How do you cover a protein surface where greasy side chains sit right beside charged ones? The site we are looking at, on an aminomethyltransferase folate-binding domain-containing protein from a Chloroflexota bacterium, offers tryptophan, proline and isoleucine on its strands, with aspartates, serines and a tyrosine close by. A binder has to bury the nonpolar surface while compensating any polar group that it takes away from water.

Here is the target: MRSVLHRKHTDVGAKFERRGAWLVPSVYRSIDAEIDALGSALGFADISARGKLHLSGAVDDHVRFLTGAPLDPLHVAPVATGGAIARIARDWALVLVSPSAEGDVLRALEQQQRQGAMATDVSGALAGFLVAGPRLEDFLARTVTIDPADLLSGRCVAASWARIPAILVMKDLQEPAAEIYASSDYGRYAWGVLQSLAGTPVGWRALEAWGWK

And here is our starting design, a minibinder of 92 residues: GRRRLDVYEDDDGTLVIREDGRTPVEFPDPALMMKVYTLIAAVRQRARRRDDDATLRPPITLVNGARYLLELRYNFDTGRIIVDVEELRPPR

Folding the sequences together gives this model.
Amino acid sequence: MRSVLHRKHTDVGAKFERRGAWLVPSVYRSIDAEIDALGSALGFADISARGKLHLSGAVDDHVRFLTGAPLDPLHVAPVATGGAIARIARDWALVLVSPSAEGDVLRALEQQQRQGAMATDVSGALAGFLVAGPRLEDFLARTVTIDPADLLSGRCVAASWARIPAILVMKDLQEPAAEIYASSDYGRYAWGVLQSLAGTPVGWRALEAWGWK
Amino acid sequence: GRRRLDVYEDDDGTLVIREDGRTPVEFPDPALMMKVYTLIAAVRQRARRRDDDATLRPPITLVNGARYLLELRYNFDTGRIIVDVEELRPPR
């Protein structure tokens, strides 16, 4: 499987590696230079290969099954077997897992057989991006129109980002980080915005060495 | 108002969304659009499991206090999806 941006990555000379069934951009220039950008300024990555499940309806039991605890809307929690869940609303959550891990999670949720809840594999329907570094707040101020208080670490929201609908998932790693999920239809547009505003493209090897998962 | 979206995959596998052959006029709430994108994925999944056409008619959808009727129809032979979105008036 390949991101909607695969050709753009090829055109700039990115190297590729497998993560699950996906061929991901592993290095653009050098791992060390890409890690340095994340620590000193801003880096951005195509993380579309992440497994993505949309939970809708009466999702409380699914949330408890995945995290071992309740989760309030607009909050993010770790998934016990790896990954995260972002609860956007009472009836809506996005589950984010390692590439190709979404199938096993989907099967486990379907075995729960909860009426009024639906789990859908959206891994190919949503493009995903990471932006991280000490300049993240300035970047978001130029691209997001919502209250900055909704952008705290551990929070998530559906918002207009760069004039398109997106889900934002806020993290605090070695530096502040935002994950941005939008329809794959907007993938090329979104990448153009990142190239203009978000500093250095970062491959999956640098992200993993930096501590993103 | 009632809006109709035509959804299909281009040659690169990218989802394309059109309204009357053009990029859709912006919806008032990005949460609504993200729900529409996920329902597109759901109707495609249903059609693949059925090996046939599929339709989804979710219950009345609430987004930030506004009420929407949504209907998604997947054509198995072409892979195209028609999405109907109707904002309902507040009850009186």

All the structures and outcomes I describe are computed predictions, and none has been measured at the bench.

At the outset, the binder works through its first helix. Its Pro30 and Met33 rest on target Ala159 and Pro165, respectively, and its Met34 lies across target Trp92, Pro165, Ala166 and Ile167. Binder Lys35 pairs with target Asp91 and leans on Trp92. Further along, binder Thr38 meets target His54 and Val122, and binder Ala41 meets target Ala125. Each step makes replacements in the current lead, the best binder so far.

We begin with Met33Val + Ala42Gln, which is inferior by the score. In the starting helix, Met33 lies against target Pro165, and Ala42 just grazes target Thr120. The variant cannot be placed reliably on the target, so its contacts offer no explanation. We keep the starting design.

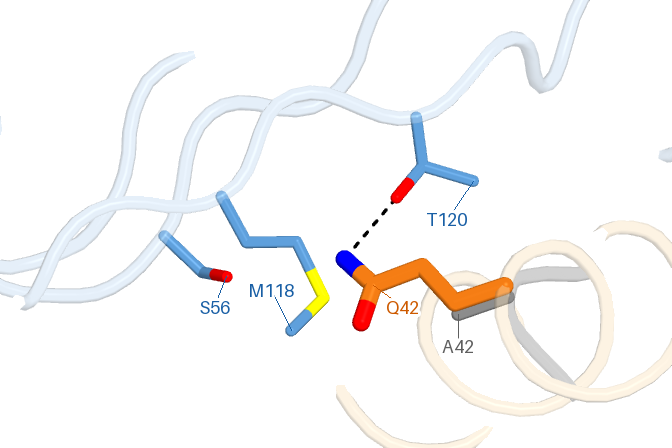
Ala42Gln is shown near target Ser56, Met118 and Thr120, with the old side chain gray, the new one orange and target residues blue. These views use one predicted model apiece and draw its polar contacts as dashes; only those that persist from model to model count as bonds in the text.

Next comes Ala41Asn + Glu87Leu, and the score rates it superior. The asparagine keeps alanine's contact with target Ala125 and adds hydrogen bonds to target Ser183 and Asp185. Binder position 87, on a strand, has no lasting contact either way. An amide that suits this polar patch is the likely explanation, although the replacements are not tested separately. Both enter the current lead.

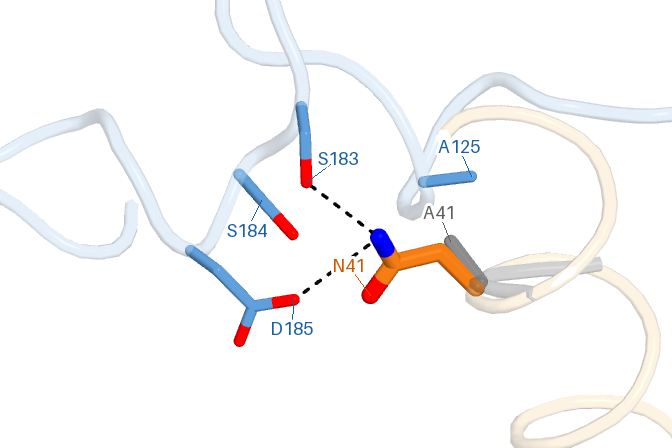
Ala41Asn appears with target Ala125, Ser183, Ser184 and Asp185, the old binder overlaid on the new pose.

Tyr37Phe + Thr38Tyr + Ala42His + Pro59His is far inferior by the score, and yields no trustworthy pose. Binder position 37 gives up the hydroxyl available for hydrogen bonding to target Tyr186, and a large ring replaces the threonine nestled against target Val122 and Leu126. The histidines replace a lightly engaged alanine and a strand proline lying by target Ser56 and Met118. Lost bonding and crowding are both plausible causes.

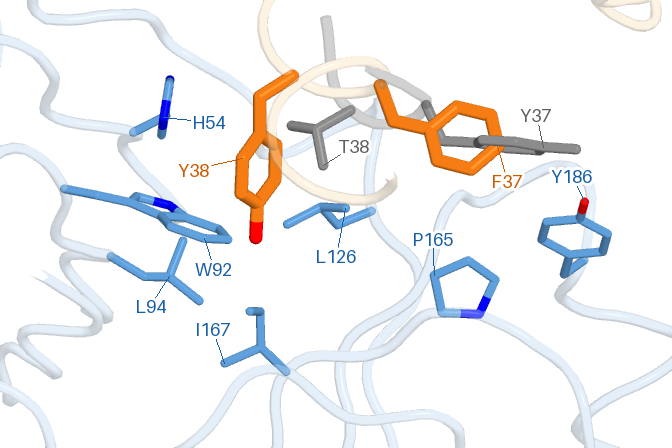
Thr38Tyr and Tyr37Phe are drawn among target His54, Trp92, Leu126, Pro165 and Tyr186.

With Tyr37Arg + Leu39Phe + Pro59Gln + Leu69Phe, we get a design superior by the score. Arginine preserves the contacts with target Ser183 and Tyr186, hydrogen bond included, and adds a salt bridge to target Asp185. Binder Phe39 settles on target His54 and Thr120, where leucine only brushed the histidine. On the binder's strands, Gln59 touches less than proline did, and Phe69 stays out of the interface. Charge pairing and fuller packing may outweigh the losses, and all four replacements carry forward.

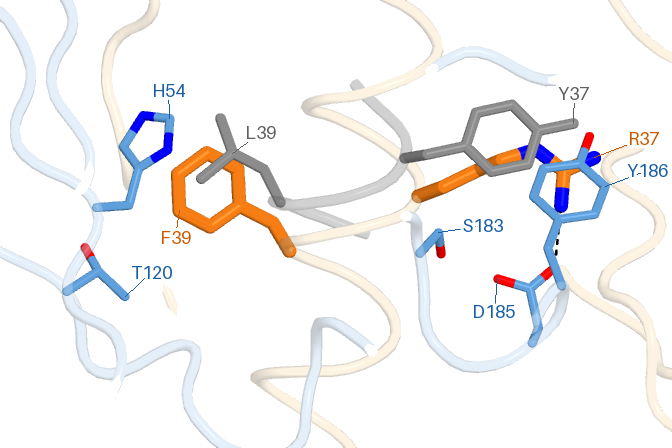
Tyr37Arg and Leu39Phe are shown with target His54, Thr120, Ser183, Asp185 and Tyr186.

Now take Met34Arg + Pro58Lys, which the score finds far inferior. The binder's methionine sits on target Pro165, Ala166 and Ile167, and its loop proline on target Met118. We have no dependable structure for the variant, but both replacements put charge where there was nonpolar packing, which is probably costly.

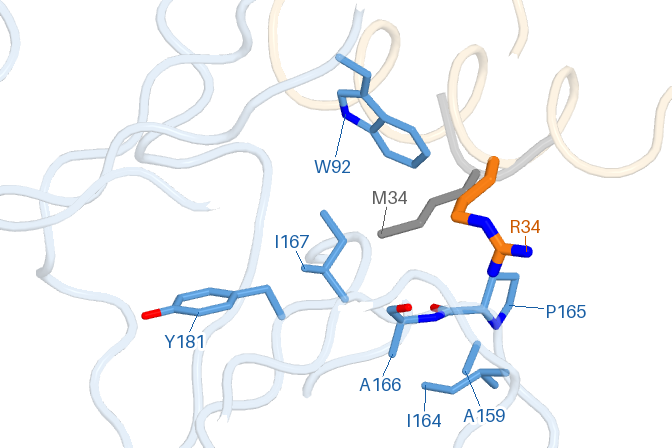
Met34Arg is overlaid on the earlier pose, near target Trp92, Pro165, Ala166 and Ile167.

Leu15Val + Leu62Ile comes out far inferior by the score. Binder Leu15, on the second strand, touches target Asp185 and hydrogen bonds to it through the backbone. Valine keeps the touch but loses the bond, while binder Ile62 gains only a glancing contact with target Asp91. Perhaps branching close to the main chain shifts these strands, since a side chain can affect a bond it does not itself make.

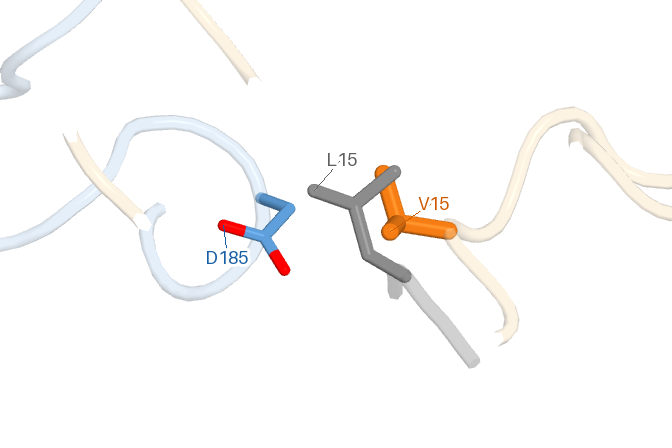
Leu15Val is shown beside target Asp185.

For Arg37Phe + Pro58Tyr, the result is far inferior by the score, with no reliable placement. Phenylalanine can supply neither arginine's salt bridge to target Asp185 nor its hydrogen bond to target Tyr186. The binder also loses the proline against target Met118, so the blame may be shared.

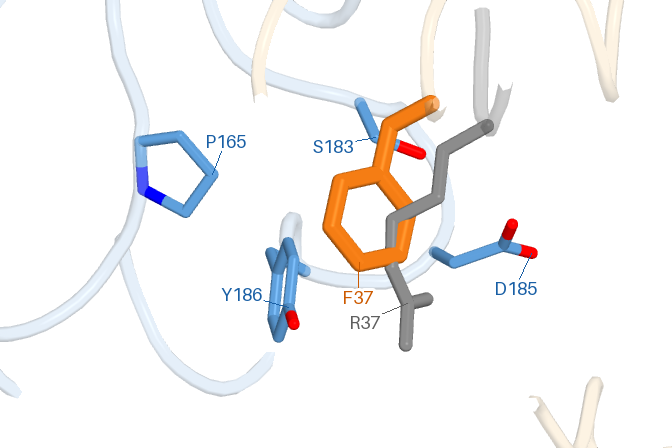
Arg37Phe appears with target Pro165, Ser183, Asp185 and Tyr186.

Our next step, Met34Leu + Lys35Gln, is far superior by the score. Leucine retains target Pro165, Ala166 and Ile167 and also reaches Trp92 and Ala182. Binder Lys35, which by now merely rests on target His54 and Trp92, becomes a glutamine that hydrogen bonds to the histidine and stays on the tryptophan. My reading is that a branched hydrocarbon fills the pocket better while an amide replaces a charge with no target partner. The pair shares the credit and joins the current lead.

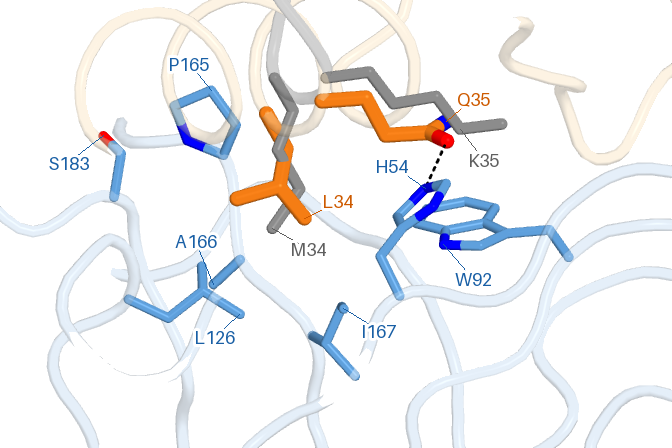
Met34Leu and Lys35Gln are drawn with target His54, Trp92, Pro165, Ala166 and Ile167.

The score puts Pro30Ser + Arg37Trp far inferior to that lead. Serine only skims target Pro165, where proline sat firmly. Tryptophan lies against target Asp185 without pairing with its charge, and the contact with target Tyr186 goes. Binder Asp12, Thr14 and Leu15 also lose contacts with that target helix, suggesting that a whole edge loosens.

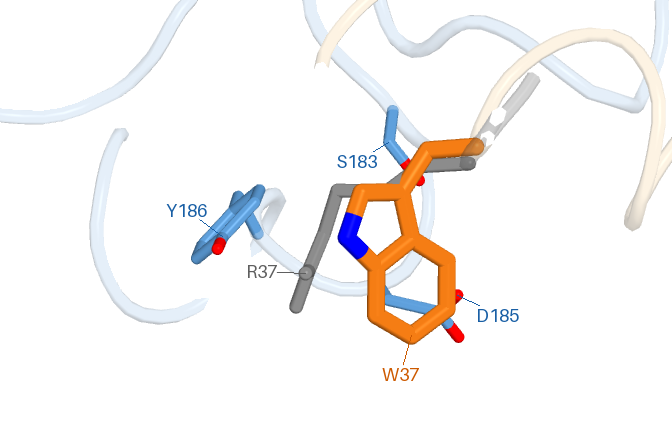
Arg37Trp is shown with target Ser183, Asp185 and Tyr186.

Asp12Arg + Arg57Glu proves far inferior by the score. Both reverse a charge in a binder loop: Asp12 has a backbone hydrogen bond to target Arg188, and Arg57 brushes target Met118. Repulsion between arginines is a reasonable guess, but without a credible pose it remains a guess.

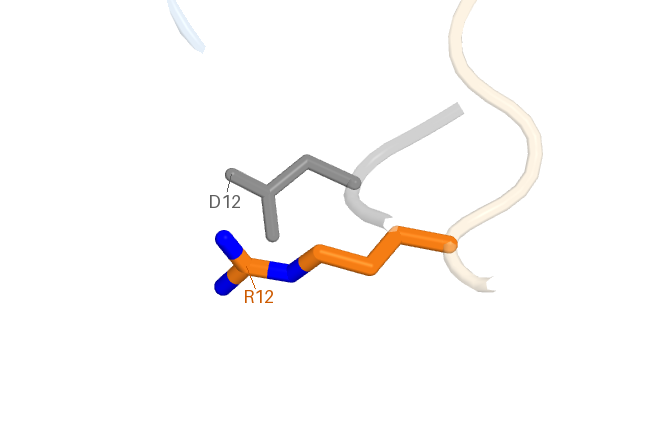
Asp12Arg is overlaid on the earlier pose, with no target residue near enough to draw.

Then we have Arg37Ser + Ile60Val + Thr61Phe + Arg67Gln, far inferior by the score. Short, neutral serine gives up target Asp185 and Tyr186. On the binder's strands, Gln67 loses the salt bridge to target Asp91, which Val60 and Phe61 scarcely reach. Binder Arg44 does pick up target Asp185, but apparently that cannot offset the losses.

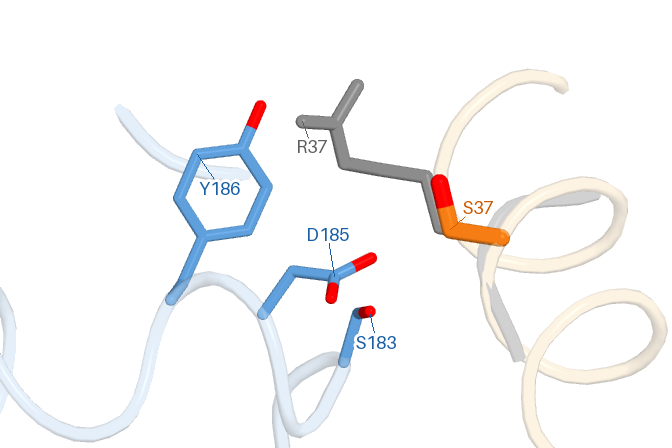
Arg37Ser appears beside target Ser183, Asp185 and Tyr186.

Asn41Asp + Arg92Ala gives a far inferior design by the score, and its position on the target is uncertain. Removing the binder's terminal arginine should ease a like-charge encounter with target Arg90. However, binder Asn41 hydrogen bonds to target Asp185, and aspartate would trade that donor for a repelling negative charge. I suspect this second effect dominates.

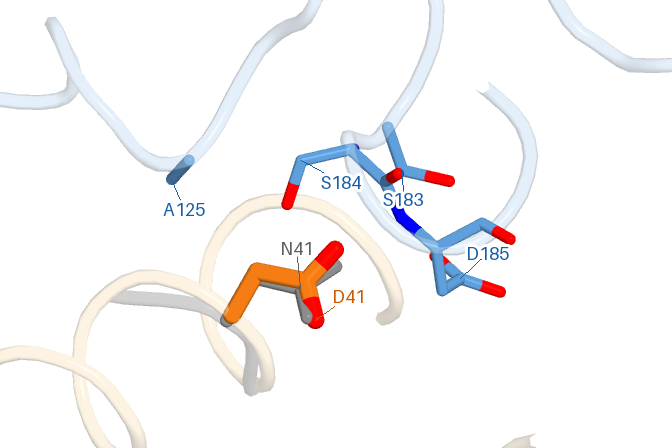
Asn41Asp is overlaid on the earlier pose, with target Ala125, Ser183, Ser184 and Asp185.

Consider Met33Glu + Arg50Glu, which is superior by the score. Glu33 still lies on target Pro165 and adds a hydrogen bond to target Tyr186, so its carbon stem and polar tip both seem useful. Binder position 50, further along the helix, has no stable contact before or after. Meanwhile, binder Arg37 regains target Ser183, and binder Asn41 bonds to target Ser184. We carry both glutamates into the current lead.

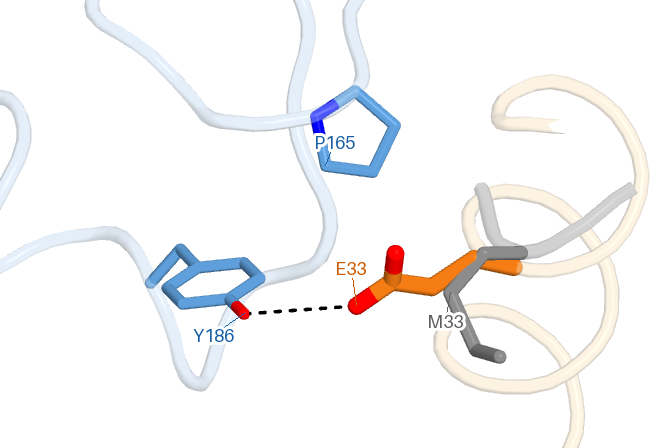
Met33Glu is shown with target Pro165 and Tyr186.

By the score, Glu33Tyr + Arg67Leu is inferior. Tyrosine reproduces glutamate's contacts with target Pro165 and Tyr186, but neighbouring binder Arg37 loses its own hydrogen bond to Tyr186. Leucine, for its part, abandons the salt bridge to target Asp91. Either loss could account for the decline.

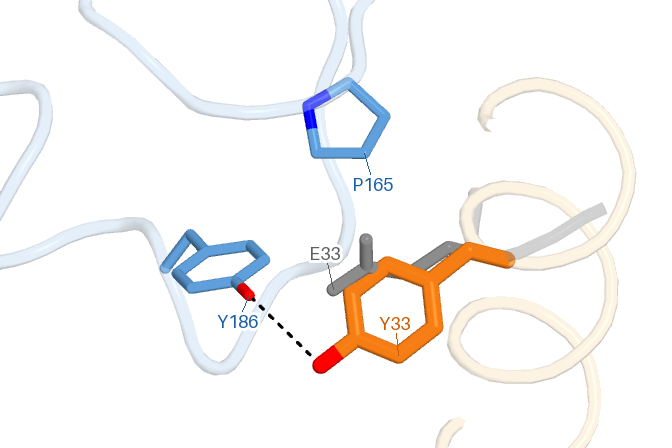
Glu33Tyr is drawn beside target Pro165 and Tyr186.

Phe39Arg + Val63Tyr turns out far inferior by the score. Arginine hydrogen bonds to target Thr120 but surrenders the ring's packing over target His54, Thr120 and Val122. In a binder loop, position 63 leaves target Trp92 for Pro73 and Leu74, and binder Gln35 loses its bond to target His54. The new contacts appear to be poor compensation.

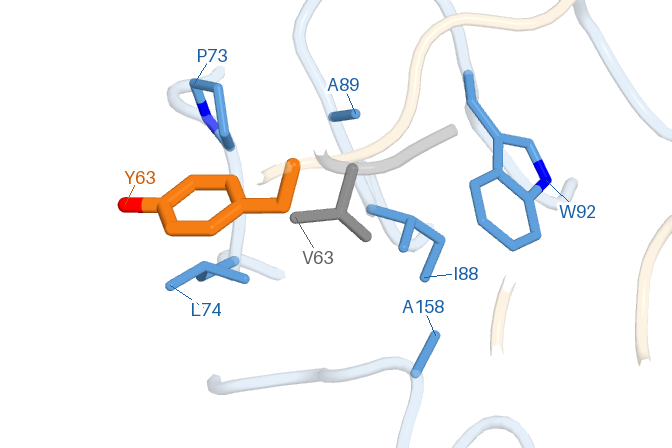
Val63Tyr appears among target Pro73, Leu74, Ile88, Ala89, Trp92 and Ala158.

The score judges Gly13Tyr + Leu34Ser + Asn41Tyr + Arg89Tyr far inferior. Serine leaves leucine's pocket almost untouched, and Tyr41 lies on target Ser184 and Asp185 without asparagine's hydrogen bonds. On the binder's strands, position 13 loses its faint contacts and position 89 its salt bridge to target Asp91. The vacated pocket is a strong suspect, though only one of several.

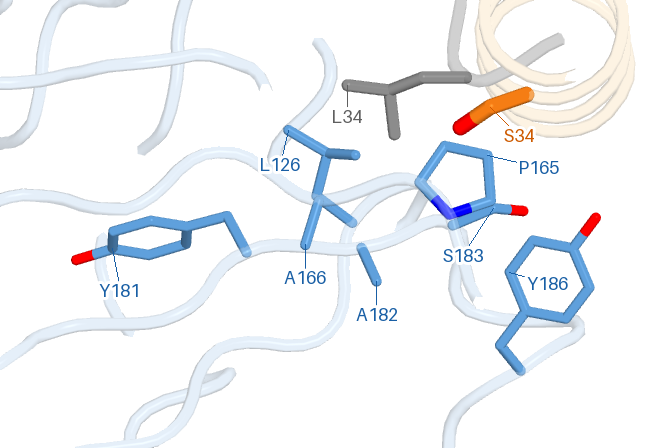
Leu34Ser is shown with target Leu126, Pro165, Ala166, Tyr181 and Ala182.

Gln35Phe + Phe39Leu + Ile60Val + Val63Ile is about level by the score. Binder Phe35 packs against target His54 and Trp92 without glutamine's hydrogen bond, and binder Leu39 keeps only the histidine. Binder Val60 moves onto target Trp92 as Ile63 leaves it for target Leu74. Gains and losses may simply cancel, and the current lead stays.

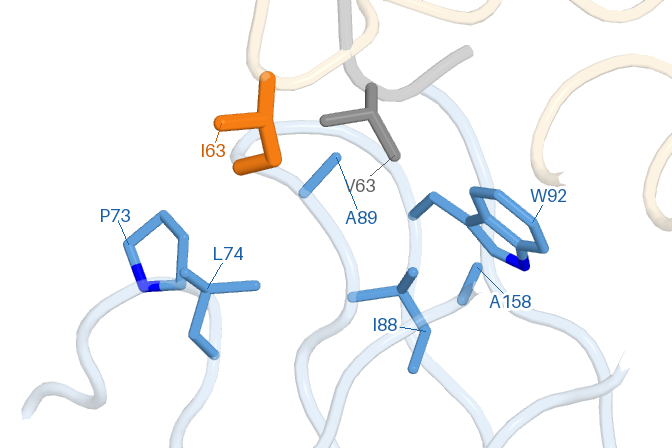
Val63Ile is drawn with target Pro73, Leu74, Ile88, Ala89, Trp92 and Ala158.

Ala31Gly + Arg57Leu leaves the score essentially unchanged. Without its methyl group, binder position 31 hardly reaches target Trp92, while leucine grazes target Met118 just as arginine did. Neither side chain seems decisive, and neither replacement is kept.

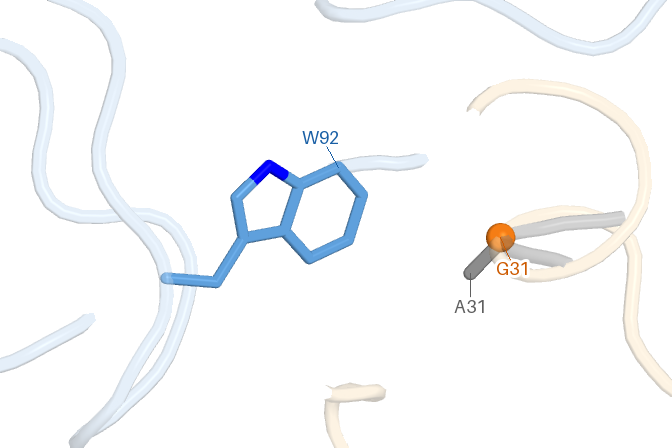
Ala31Gly is shown beside target Trp92.

So the best design overall is the one reached with Met33Glu + Arg50Glu. It also carries Ala41Asn + Glu87Leu, Tyr37Arg + Leu39Phe + Pro59Gln + Leu69Phe, and Met34Leu + Lys35Gln. It is far superior to the start by the score, and its interface is predicted with confidence.

Here is its sequence: GRRRLDVYEDDDGTLVIREDGRTPVEFPDPALELQVRTFINAVRQRARREDDDATLRPQITLVNGARYFLELRYNFDTGRIIVDVELLRPPR

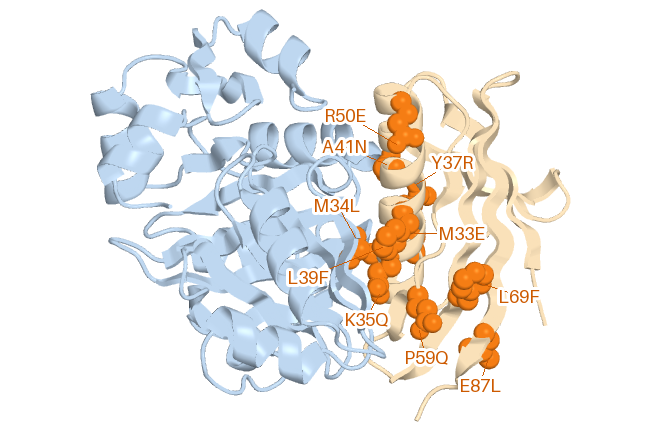
The whole final complex shows the target in pale blue and the binder in pale orange, with side chains that differ from the start as orange spheres.

What, then, does this target want? Because the replacements come in groups, the lessons for single positions are inferences. The predictions favor a helix with leucine at 34, filling the pocket of target Trp92, Pro165, Ala166, Ile167 and Ala182, and compact Thr38 against target Val122 and Leu126. Binder Gln35 and Phe39 cover target His54, although phenylalanine at 35 with leucine at 39 does about as well in one combination.

On the polar side, the predictions favor arginine at binder position 37 and asparagine at 41 to meet target Asp185, with glutamate at 33 to accept a hydrogen bond from target Tyr186. Beyond the helix, they favor keeping the backbone bond from binder Leu15 to target Asp185 and the salt bridge from binder Arg67 to target Asp91.

They argue against a charged or small polar residue at binder position 34, against phenylalanine, tryptophan or serine at 37, against arginine at 39, and against an acid or a bulky ring at 41. Predicted binding is best when hydrocarbon fills the pocket and the polar groups around it meet complementary partners.